The target is a DUF309 domain-containing protein from Campylobacterota, possibly a single domain of it: MLSMNEDLEGALKQYIILLDKGEYFDAHEVLEEAWHPLRLNKDPLANLTKGLINGAVAFEHLKRNKSNASEKARKVMTSYEKHKEIYSDEIRYAILFKAACIKIEELKSAYPEVWC

The starting binder is a nanobody (VHH): QVQLQESGGGLVQAGGSLRLSCTTSGFDFSTSILSWFRQAPGEEREFVGAILVSLNVTDYADSVEGRFTISRDNAKNTFYLQMNSLKTEDTAVYYCARGDFSGSSLGRTGEYAVWGQGTQVTVSS

The site centres on a target loop that includes Tyr87 and the run from Asp89 to Tyr93, where acidic side chains and backbone groups offer hydrogen bonds. The helix that follows supplies the nonpolar Ala94, Ile95, Leu96, Ala99 and Ile102, along with Lys98. Glu9, Lys13 and Ile16 contribute from a helical stretch earlier in the target.

Residues are numbered sequentially along each chain, without an antibody numbering scheme. All structures here are predicted, and every outcome is computed from their interfaces rather than measured. The starting nanobody has no reliably modelled position on the target.

What happens with threonine in place of Gly103, in the binder's CDR3 loop?

Prediction: The mutant ranks lower than the start, so glycine stays. Threonine allows a loop less freedom than glycine does, but neither design is placed well enough for contacts to explain the result.

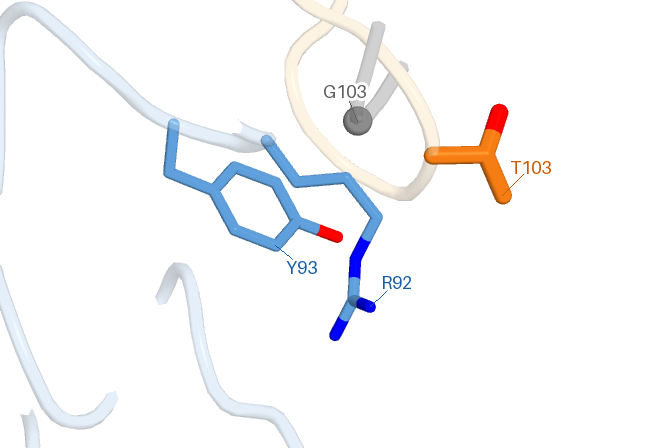
Threonine (orange) in place of binder Gly103 (gray), with target Arg92 and Tyr93 in blue. Throughout, dashed lines are the polar contacts of just the one model drawn; the text goes by what most predictions agree on, which may be fewer bonds.

How does the binder fare with lysine in place of Ala50 in CDR2 and tryptophan in place of Gly103?

Prediction: It scores below the start, and both mutations are dropped. Two small residues become large at once and the docking remains uncertain, so neither can be singled out.

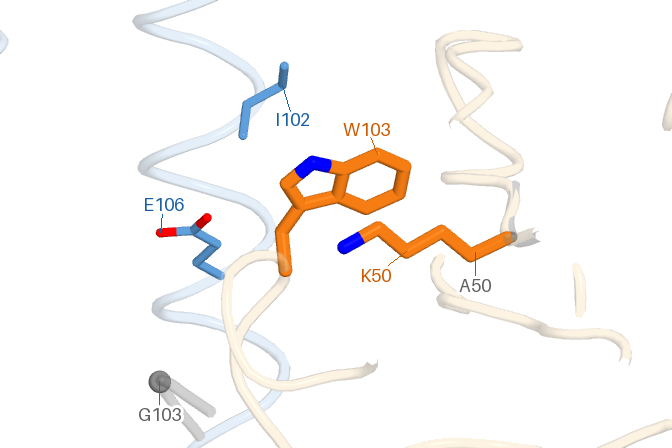
Lysine in place of Ala50 and tryptophan in place of Gly103, with the old binder laid onto the new pose beside target Ile102 and Glu106.

What about glutamate in place of the binder's Thr58, in CDR2?

Prediction: This mutant is predicted to bind worse than the start, and threonine is retained. Glutamate adds a negative charge, but without a dependable pose there is no telling what that charge meets.

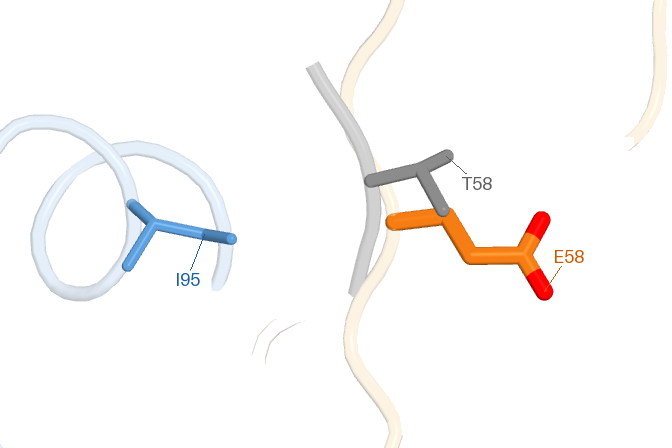
Glutamate in place of binder Thr58, shown with target Ile95.

Suppose CDR3 carries lysine in place of Leu106. Where does that rank?

Prediction: It ranks worse than the start, so leucine stays. A hydrophobic side chain gives way to a charged one, and the nanobody still finds no settled position from which to read a cause.

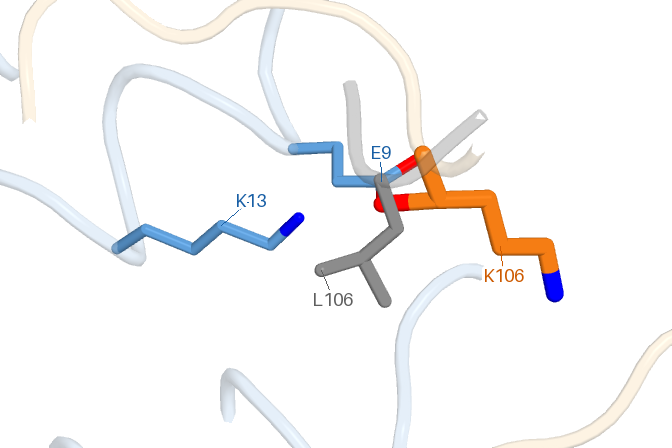
Lysine in place of Leu106, with the old binder laid onto the new pose and target Glu9 and Lys13 drawn.

What follows from glycine in place of Ser104 together with alanine in place of Gly107, both in CDR3?

Prediction: The modelled interface improves, and this becomes the best design so far. The nanobody now takes a defined position, with its Gly104 grazing target Arg92 and Tyr93 and its Ala107 just reaching target Asp89 and Glu90. Such light contacts suggest that moving the flexible glycine lets CDR3 take a more suitable shape, though the two mutations cannot be credited separately.

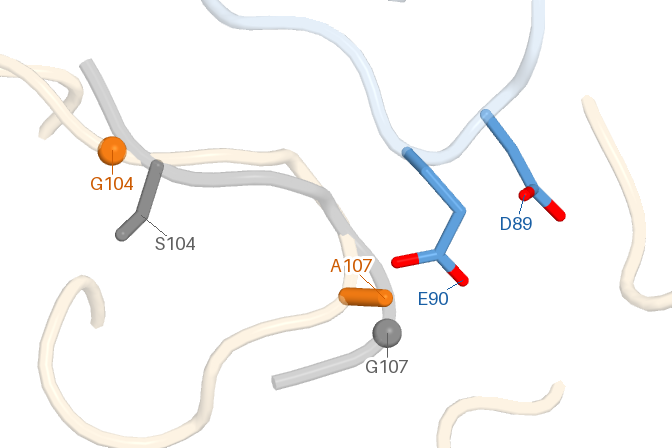
Glycine in place of binder Ser104 and alanine in place of Gly107, with target Asp89 and Glu90.

With that pair carried forward, what does arginine in place of Ser105 do in CDR3?

Prediction: The mutant ranks far lower than the best design so far and is set aside. Serine rests against target Glu90, whereas with arginine the nanobody can no longer be placed reliably. A positive charge might seem suited to an acidic loop, but this side chain is probably too large for the space.

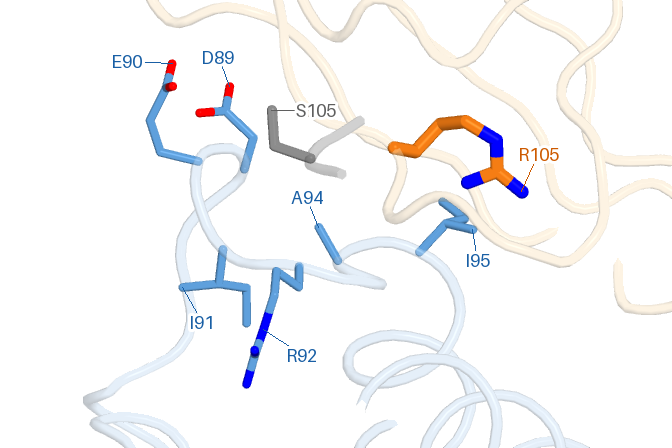
Arginine in place of binder Ser105, laid onto the earlier pose among target Asp89, Glu90, Ile91, Arg92, Ala94 and Ile95.

How does histidine in place of the binder's Leu106 compare?

Prediction: It ranks about the same, and leucine is kept. Histidine preserves leucine's packing against target Ala94 and Ile95, reaches Asp89, and hydrogen-bonds to the Ile95 backbone. Binder Ser105 gains a hydrogen bond to the backbone of target Asp89, and binder Ala107 settles against that residue too. However, binder Val57 loses contact with target Ile95, so gains and losses may cancel.

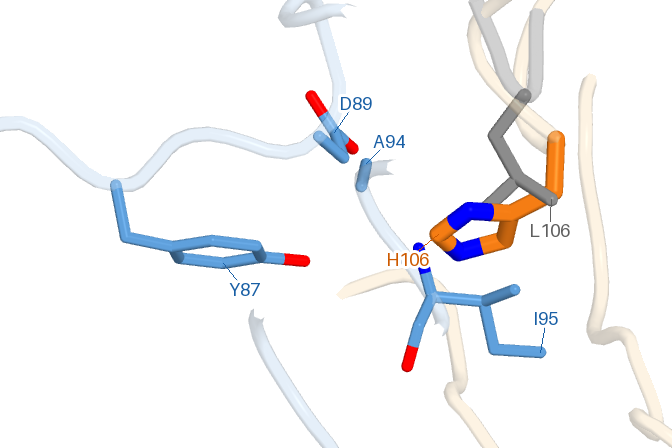
Histidine in place of binder Leu106, beside target Tyr87, Asp89, Ala94 and Ile95.

What if CDR3 has glycine in place of Ser105 and serine in place of Ala107?

Prediction: The pair scores above the best design so far and is carried forward. Binder Gly105 gives up serine's packing against target Glu90 and only skims Asp89 through Ile91. Binder Ser107, like the alanine before it, brushes target Asp89 and Glu90. These faint contacts do not explain the gain, although Leu106, between the two mutations, now makes a backbone hydrogen bond with target Asp89.

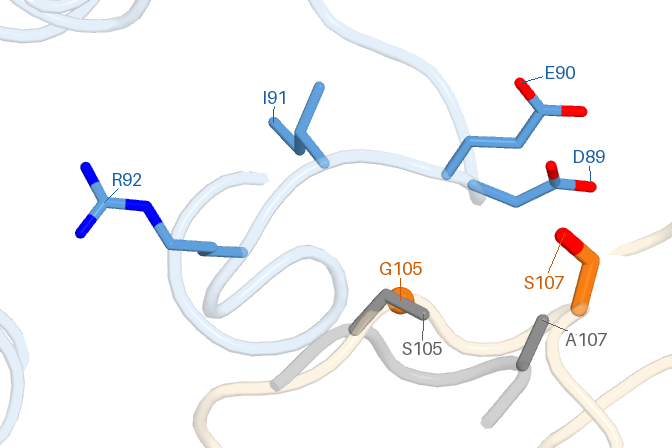
Glycine in place of binder Ser105 and serine in place of Ala107, with target Asp89 through Arg92.

What comes of tyrosine in place of Leu52 in CDR2, combined with isoleucine in place of Leu106 in CDR3?

Prediction: The modelled interface deteriorates sharply, and both leucines stay. Each lies against target Ile95, and binder Leu106 also contacts target Ala94 and Asp89. The mutant has no trustworthy pose. A bulkier ring, or a branch closer to the backbone, could spoil the fit around Ile95, but the effects are not separated.

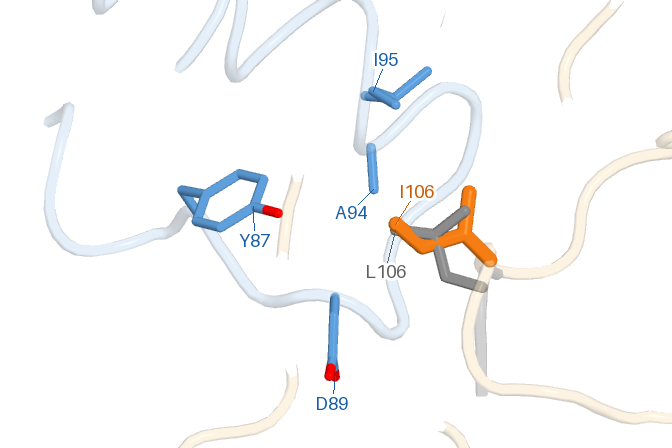
Isoleucine in place of binder Leu106, with target Tyr87, Asp89, Ala94 and Ile95.

How does isoleucine in place of Asp59, in the binder's CDR2, affect the ranking?

Prediction: The ranking is essentially unchanged, and aspartate remains. Aspartate hydrogen-bonds to target Tyr87 and forms a salt bridge with Lys98, but sits near the like charge of target Asp89. Isoleucine instead leans on target Lys98 and Ile102, and the pose shifts. Binder Val57 trades target Ile95 for Lys103, while binder Leu106 loses its hold on Asp89. New packing and relief from repulsion may offset the lost polar bonds.

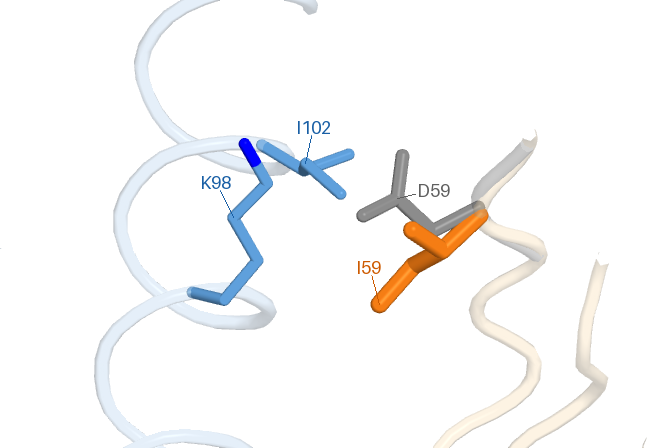
Isoleucine in place of Asp59, with the old binder laid onto the new pose near target Lys98 and Ile102.

And serine in place of Phe101, in CDR3?

Prediction: This mutant is predicted to bind better and becomes the best design so far. Neither side chain makes a consistent contact with the target, but binder Ser107 gains a backbone-to-backbone hydrogen bond with target Asp89. The effect is presumably indirect, with removal of the large ring letting CDR3 lie more favorably along the target loop.

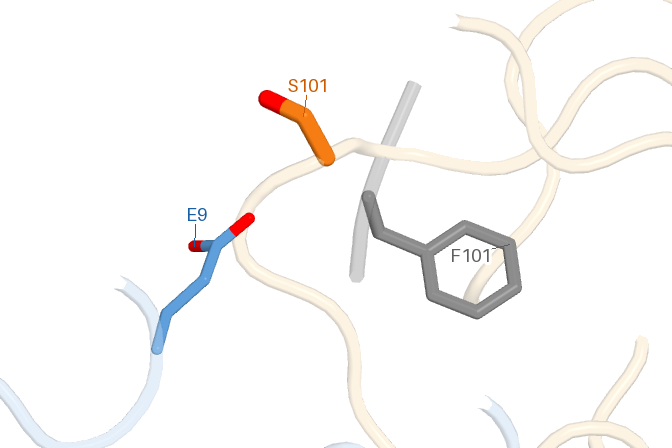
Serine in place of binder Phe101, shown with target Glu9.

Back in CDR2, what does tyrosine in place of Asp59 bring?

Prediction: It scores far below the best design so far and is discarded. Tyrosine touches target Lys98 but forfeits the salt bridge, as well as the hydrogen bond to target Tyr87. The binder's framework residue Phe47 also parts from target Asp89, and binder Val57 from target Lys98 and Ile102. Since isoleucine is tolerated here, the ring's size or shape is a likelier cause than loss of charge alone.

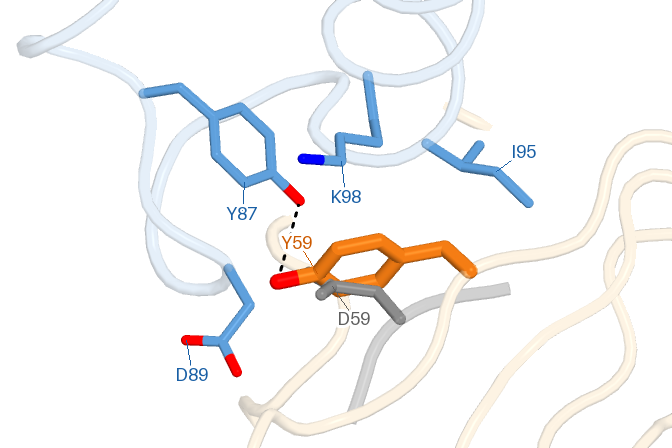
Tyrosine in place of binder Asp59, among target Tyr87, Asp89, Ile95 and Lys98.

Where does a CDR3 with glutamine in place of Gly104 and histidine in place of Ser107 stand?

Prediction: It ranks much worse, and neither mutation is kept. Glutamine presses against target Arg92, which glycine only grazes. Histidine meets target Glu90 but lacks serine's backbone hydrogen bond with Asp89. Again binder Phe47 loses target Asp89, and binder Val57 loses target Lys98 and Ile102. One or both larger residues may be prying the interface apart.

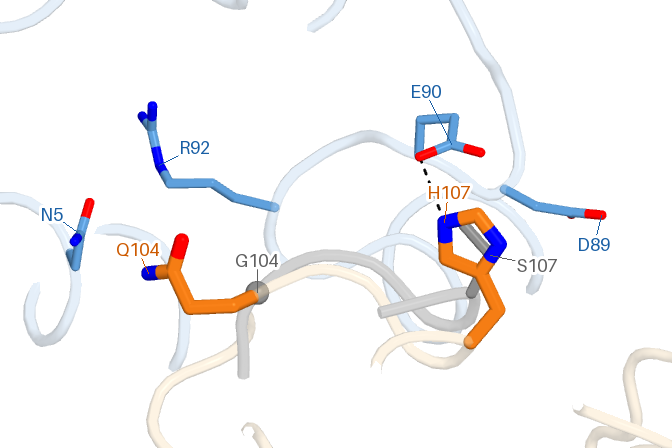
Glutamine in place of binder Gly104 and histidine in place of Ser107, with target Asn5, Asp89, Glu90 and Arg92.

What is the effect of serine in place of Gly105, which returns this CDR3 position to its starting residue?

Prediction: The mutant ranks higher and is adopted. Binder Ser105 rests on target Glu90 and hydrogen-bonds to the backbone of Asp89. Binder Ser107 now packs against that aspartate too, adding hydrogen bonds to its backbone and side chain. Small hydroxyl groups seem to suit this loop, which suggests that the earlier paired gain owes more to Ser107 than to Gly105.

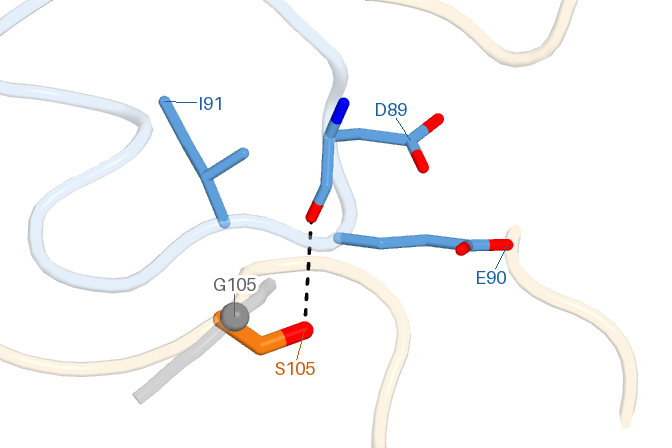
Serine in place of binder Gly105, beside target Asp89, Glu90 and Ile91.

Next door in CDR3, how does arginine in place of Gly104 fare?

Prediction: It scores below the best design so far, so glycine stays. In that design, binder Gly104 makes a backbone-to-backbone hydrogen bond with target Ala94. Arginine loses this bond and makes only glancing contact from Ile91 to Ala94 of the target. Glycine probably permits a close approach or backbone shape that long side chains hinder.

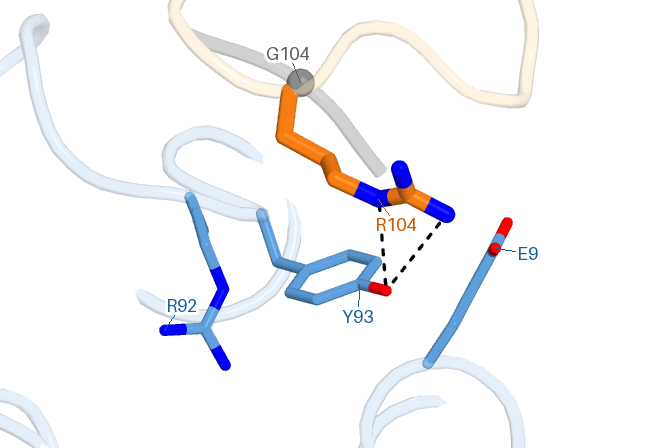
Arginine in place of binder Gly104, with target Glu9, Arg92 and Tyr93.

The best design overall has serine in place of Phe101, glycine in place of Ser104 and serine in place of Gly107. It ranks far higher than the start, and its interface is predicted with moderate confidence.

Its sequence is: QVQLQESGGGLVQAGGSLRLSCTTSGFDFSTSILSWFRQAPGEEREFVGAILVSLNVTDYADSVEGRFTISRDNAKNTFYLQMNSLKTEDTAVYYCARGDSSGGSLSRTGEYAVWGQGTQVTVSS

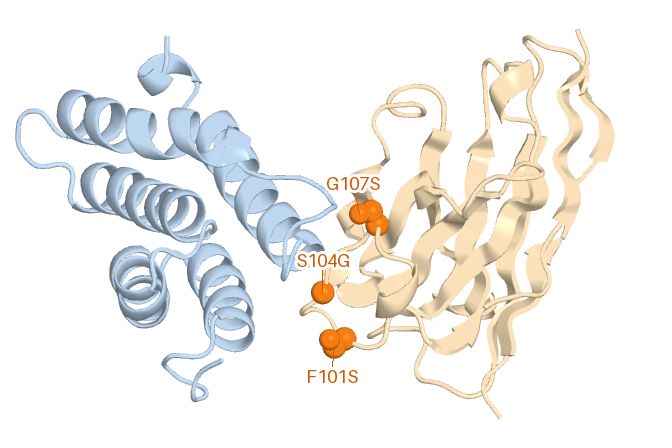
The whole final complex, with the target pale blue, the binder pale orange and the side chains that differ from the start as orange spheres.

Against this target, the predictions favor a CDR3 of mostly small residues that lies along the target's backbone. Binder Gly103 and Gly104 hydrogen-bond to target Tyr93 and Ala94 respectively, while binder Ser105 and Ser107 engage target Asp89. Binder Ser102 bonds to target Glu9 and touches Leu96, and serine is preferred to phenylalanine at binder position 101 despite having no steady contact.

The predictions also favor aliphatic side chains around target Ile95, supplied by binder Ile33, Leu52, Val57 and Leu106, with histidine tolerated at 106. Binder Leu55 rests on target Ile16, and binder Phe47 on target Asp89. At binder position 59, aspartate pairs with target Tyr87 and Lys98, though isoleucine does about as well in a shifted pose. The binder changes to avoid, by these predictions, are tyrosine at 59, arginine at 104 or 105, glutamine at 104 paired with histidine at 107, and tyrosine at 52 paired with isoleucine at 106.